# Fitting a minibinder to an enterococcal peptidoglycan amidohydrolase

A tryptophan, with its broad indole ring, stands in one of the loops forming this site on a peptidoglycan amidohydrolase family protein from an uncultured Enterococcus. Nearby lie a glycine-rich loop and an aspartate. All structures here are modelled, and every statement about binding is a prediction drawn from them, not a measurement.

Target sequence, possibly one domain of the protein: MISMDTAIDYMYGLRVKNIRYSMDYSRTGADGTGDCSGTVYAALRKAGASDAGSVVNTDSMHDWLVKNGFRLIAHNKEWTAKRGDIVIFGEKGKSGGVAGHVVIFISNTQIIHCTWKSDSVNGVFIENEVTACPYSMGWYVYRLNQTPSSSQPKVSAQ

Starting binder, 63 residues: DELRREYIEELREYREKNSENGLLHALKQMFINGFTVEDIEEMLVEAGFSEEEREKVEKYLRN

The binder meets the target through its helices 2 and 4 and its tail. Every edit is to the binder, and each variant is compared with the reference, the best design so far.

## Helices 2 and 4 across the site

Problem: What does p.Gly22Thr + p.Lys28Met do in helix 2?

Solution: The variant comes out behind in the prediction. In the reference, binder Gly22 grazes target Trp116, while Lys28 lies against target Val98 and hydrogen-bonds to His101 and the Gly100 backbone. Methionine's side chain cannot donate such bonds, but the variant has no reliable modelled placement, and neither edit can be singled out.

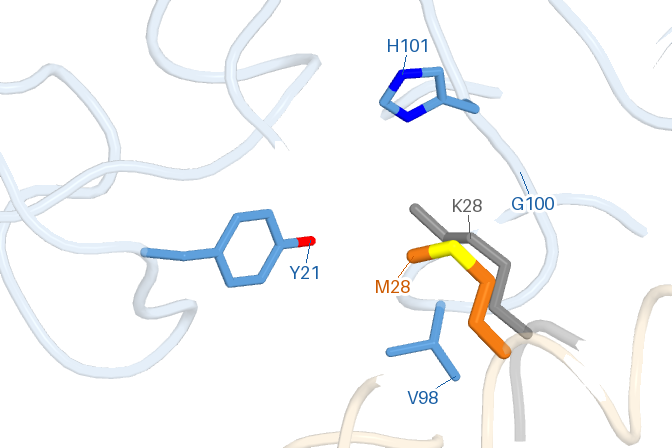
The p.Lys28Met edit near target Val98, Gly100 and His101, with the old side chain gray, the new one orange and target residues blue. Dashes in these pictures mark polar contacts in a single prediction; the text goes by what most predictions agree on, which may be fewer bonds.

Problem: How does p.Ala26Val + p.Leu61Met fare?

Solution: The pair is predicted to boost binding and becomes the reference. Binder position 26, in helix 2, has no lasting target contact either way. In helix 4, Leu61 rests on target Val98, whereas Met61 only brushes Gly96, Val98 and Ala99. These contacts do not explain the gain.

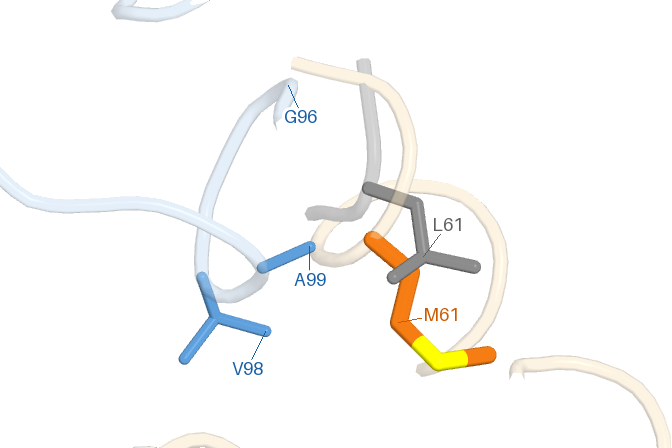
The p.Leu61Met edit beside target Gly96, Val98 and Ala99.

Problem: What follows from reversing a helix 2 charge with p.Glu20Lys?

Solution: The predicted effect is positive, and the edit is kept. Binder Glu20 puts a negative charge close to target Asp24, also negative. Lys20 lies against that aspartate and forms a salt bridge, so attraction probably replaces repulsion.

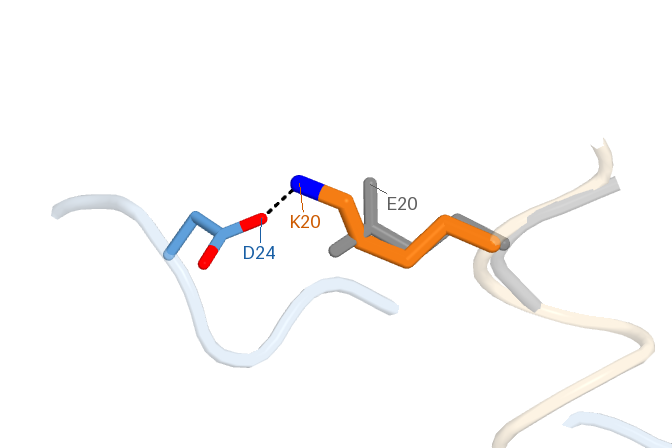
The p.Glu20Lys edit next to target Asp24.

Problem: What happens with p.His25Gln + p.Arg62Ile, in helices 2 and 4?

Solution: This variant falls far behind in the prediction. Binder Gln25 still lies against target Trp116 and Lys117 but lacks the histidine's hydrogen bond to the Trp116 backbone. Ile62 merely skims target Gly96, and the backbone bond to target Asn57 passes from binder position 62 to Asn63. The lost histidine bond is a plausible cause, though the edits are not separated.

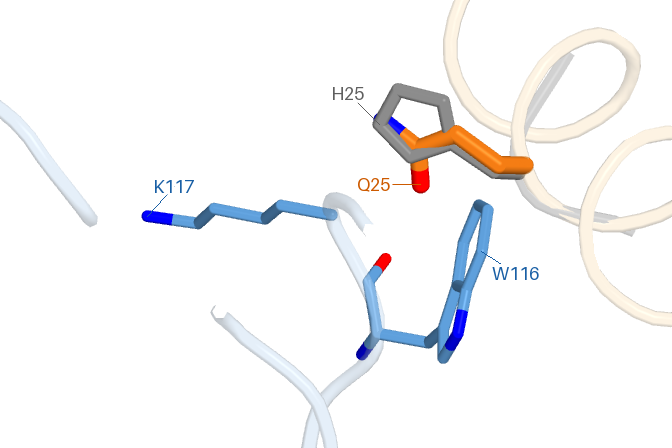
The p.His25Gln edit beside target Trp116 and Lys117.

## Helix 2 from target Val98 to Met137

Problem: How does the site respond to p.Phe31Tyr + p.Ile32Phe?

Solution: The pair is expected to reduce affinity sharply. In the reference, binder Phe31 covers target Val98 and Ala99, while Ile32 nestles against Pro134 and Met137, its backbone bonded to Ser136. An added hydroxyl or a bulkier ring could crowd these nonpolar patches, but no dependable bound structure emerges to check.

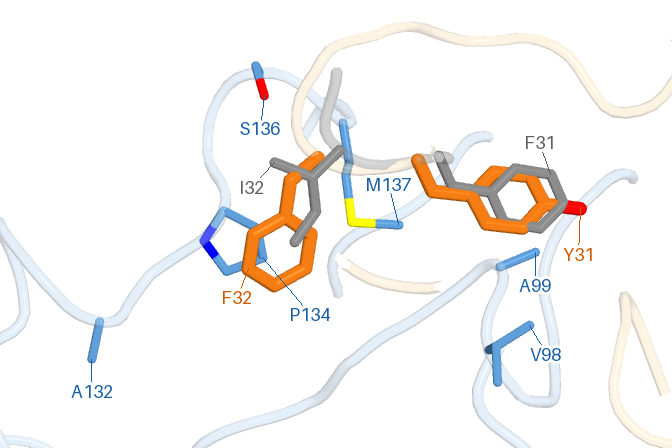
The p.Phe31Tyr and p.Ile32Phe edits near target Val98, Ala99, Pro134, Ser136 and Met137.

Problem: What about p.Phe31Leu alone?

Solution: It is predicted to diminish binding. Binder Leu31 meets target Val98 and Ala99 as phenylalanine does. Around it, binder Leu27 leaves Val98, Met61 settles onto it, and Lys28 bonds to the target's Gly100 backbone. The smaller side chain may cover this patch less fully than the flat ring.

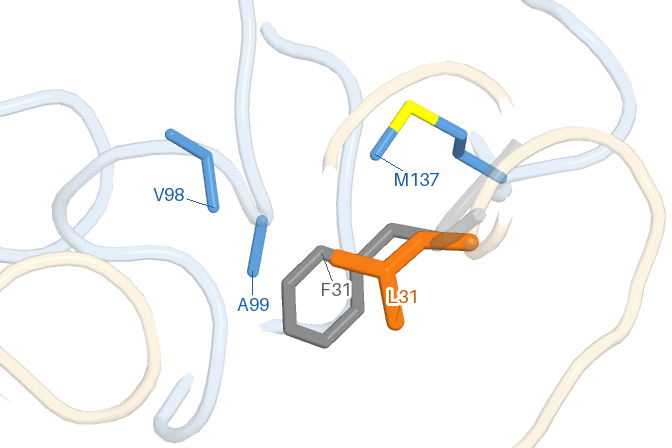
The p.Phe31Leu edit near target Val98, Ala99 and Met137.

Problem: Where does p.Lys28Met + p.Ile32Gln land?

Solution: It lands far behind in the prediction, and the model cannot place it with confidence. The edits remove the binder amine that bonds to target His101 and put a polar amide where Ile32 meets nonpolar target Pro134 and Met137. Either could be costly.

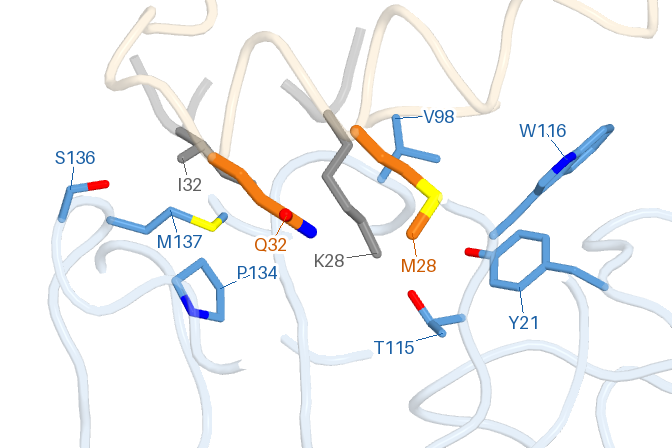
The p.Lys28Met and p.Ile32Gln edits near target Val98, Pro134, Ser136 and Met137.

Problem: What comes of p.Lys28Thr + p.Arg62Tyr?

Solution: The predicted effect is about neutral, and the reference stays. Binder Thr28 loses the bond to target His101 but keeps touching Val98 and bonds to its backbone. Tyr62 gives up the backbone bond to target Asn57, while binder Tyr14 gains contact with target Trp116 and Met61 with Val98. Gains may offset losses, so neither original hydrogen bond looks indispensable.

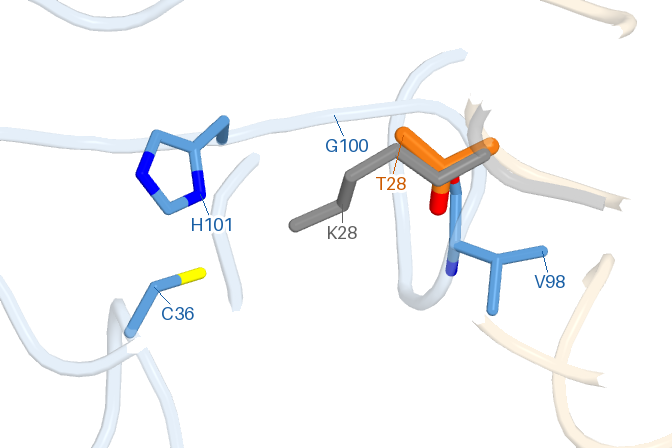
The p.Lys28Thr edit near target Val98, Gly100 and His101.

## Around target Asp24, Val98 and Trp116

Problem: What does p.Tyr60Lys do in helix 4?

Solution: It is expected to reduce affinity. Binder Tyr60 lies against target Met23 and Asp24 and hydrogen-bonds to the aspartate. Lys60 keeps the Met23 contact and a backbone bond to target Val98, but meets Asp24 through a salt bridge without nestling against it. With binder Lys20 already pairing with Asp24, more charge may be worth less than the ring's snug fit.

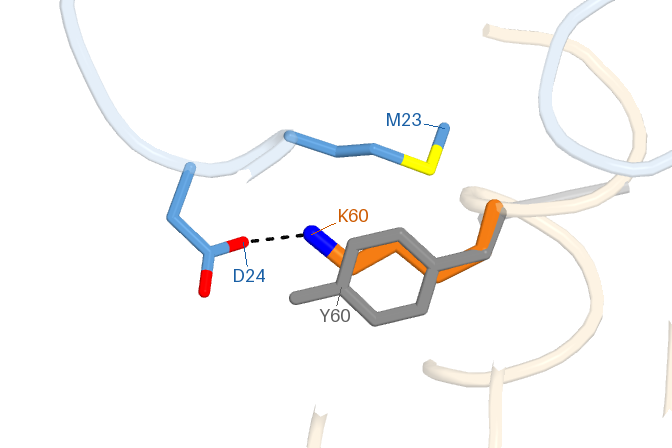
The p.Tyr60Lys edit beside target Met23 and Asp24.

Problem: How does shortening a helix 2 side chain with p.Leu27Val turn out?

Solution: The variant comes out ahead in the prediction and is the new reference. Both binder side chains touch target Val98. Binder Lys28 shifts from Val98 to lie against His101, and Leu24 leaves target Met23. The smaller valine may let the helix settle differently, though the contacts offer no clear reason.

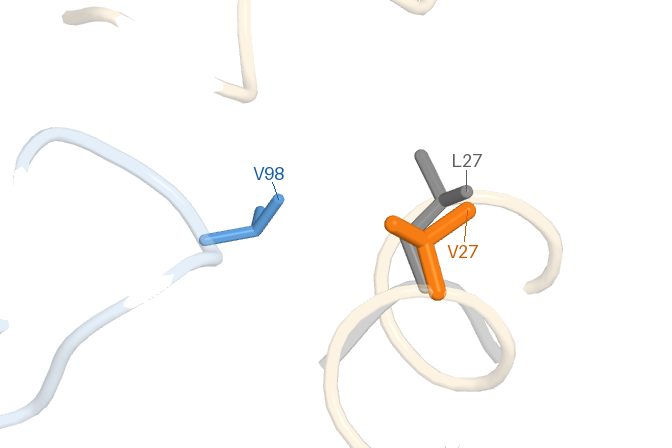
The p.Leu27Val edit beside target Val98.

Problem: What is the result of p.His25Thr?

Solution: Binding is predicted to diminish greatly, and no trustworthy complex is obtained. Threonine is probably too short to copy binder His25, which touches target Trp116 and Lys117 while bonding to the Trp116 backbone. Together with the glutamine variant, this suggests that the histidine's reach and bonding geometry both matter.

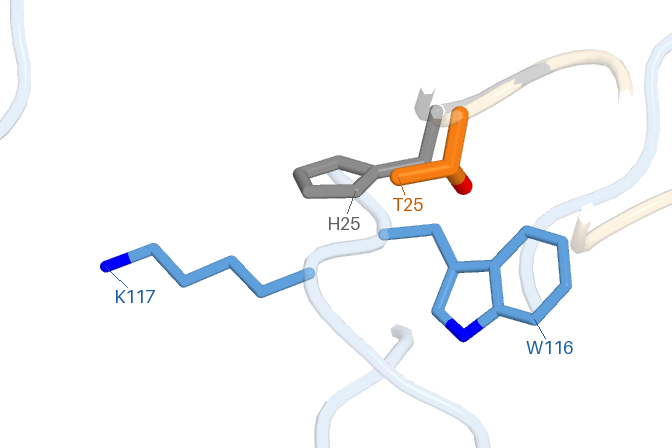
The p.His25Thr edit near target Trp116 and Lys117.

Problem: And p.Gly22Glu, in the same helix?

Solution: The predicted effect is negative. Binder Glu22 makes fuller contact with target Trp116 than glycine does, but brings its charge near target Asp119, and binder Asn21 loses its bond to the target's Tyr21 backbone. Repulsion may contribute, as may crowding, which would also fit the earlier variant containing threonine here.

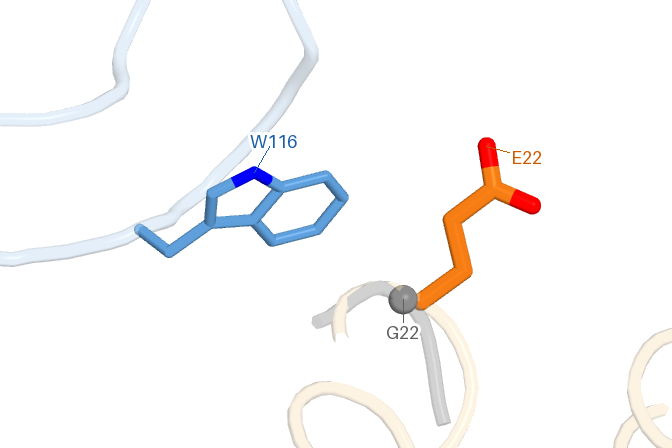
The p.Gly22Glu edit beside target Trp116.

## The tail and both ends of the helix 2 contact

Problem: What does p.Met43Leu + p.Asn63Ile bring?

Solution: The pair is expected to enhance affinity and is carried forward. Binder position 43, in helix 3, stays clear of the target. At the tail, Ile63 keeps the backbone bond to target Gly97 and adds contact with Met23 and Arg27, whose carbon chains suit a nonpolar partner. Binder Lys28 also regains target Val98 and the Gly100 bond, while Leu24 loses Val98. The tail offers a plausible explanation, but neither edit is tested alone.

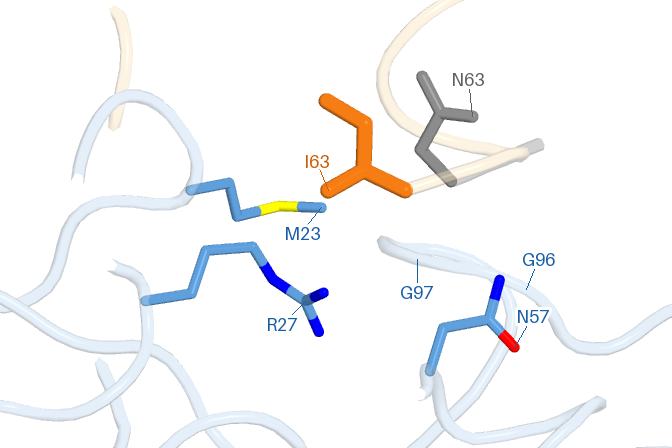
The p.Asn63Ile edit near target Met23, Arg27 and Gly97.

Problem: How does p.Ile32His compare?

Solution: The predicted effect is strongly negative. Binder His32 retains the contacts with target Pro134 and Met137 and the backbone bond to Ser136, so the contacts alone do not explain it. A branched aliphatic group may fit better than a ring or polar group, consistent with the phenylalanine and glutamine variants.

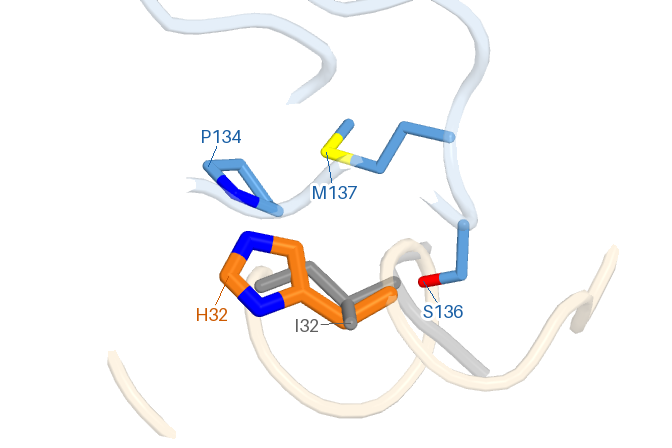
The p.Ile32His edit beside target Pro134, Ser136 and Met137.

Problem: What does p.Leu24Pro do within helix 2?

Solution: It comes out far behind in the prediction. Binder Leu24 only skims target Met23 and Val98, and Pro24 is similarly peripheral. Yet binder Lys20 loses its salt bridge to target Asp24, and Asn21 loses its hold on target Tyr21 and Trp116. Proline, lacking a backbone NH, probably distorts the helix and displaces these neighbours.

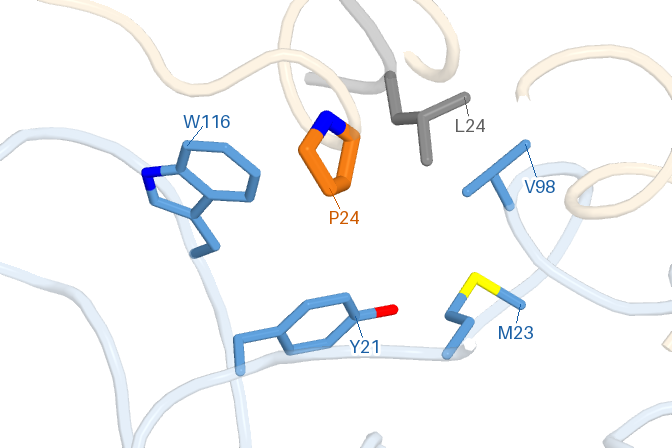
The p.Leu24Pro edit near target Tyr21, Met23, Val98 and Trp116.

Problem: How does p.Asn21Phe play out?

Solution: The edit is expected to reduce affinity severely, and the binder's position becomes uncertain. Binder Asn21 rests against target Trp116 and hydrogen-bonds to the Tyr21 backbone. Phenylalanine's side chain cannot make that bond and may be too large for the space.

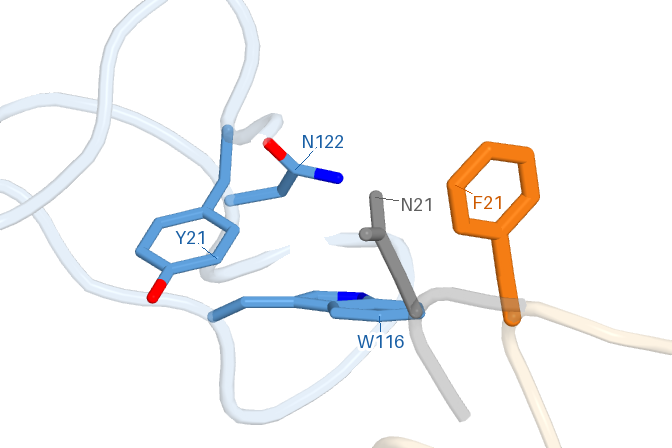
The p.Asn21Phe edit near target Tyr21, Trp116 and Asn122.

## The whole interface

The best design carries p.Glu20Lys + p.Ala26Val + p.Leu27Val + p.Met43Leu + p.Leu61Met + p.Asn63Ile. It comes out far ahead of the start in the prediction, with a confidently modelled interface.

Final binder: DELRREYIEELREYREKNSKNGLLHVVKQMFINGFTVEDIEELLVEAGFSEEEREKVEKYMRI

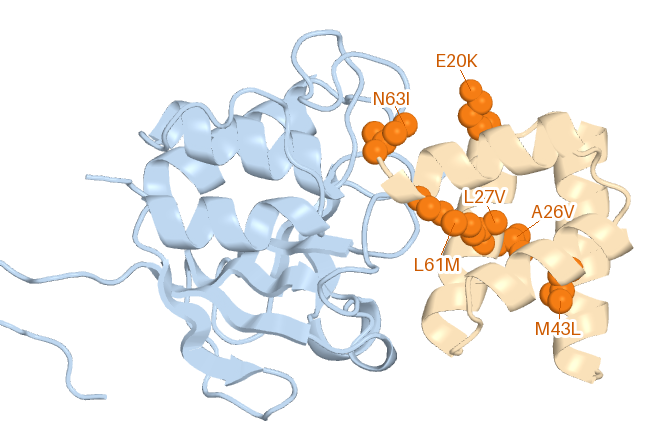
The final complex, with the target pale blue, the binder pale orange and side chains that differ from the start as orange spheres.

Around target Trp116, the predictions favor binder Asn21 and His25, polar side chains that bond to the target's backbone, with glycine left at position 22. Beside target Asp24 they favor a positive charge at binder position 20 and tyrosine at 60.

Over target Val98, they favor a compact valine at binder position 27 and phenylalanine at 31. Binder Lys28 bonds to the target there, though threonine is tolerated in a paired edit. Isoleucine is preferred at binder position 32, against target Pro134 and Met137, and more tentatively at 63, against target Met23 and Arg27.

The predictions argue against acidic residues near target Asp24 or Asp119, proline inside helix 2, a bulky ring at binder position 21, and rings or polar groups at 32.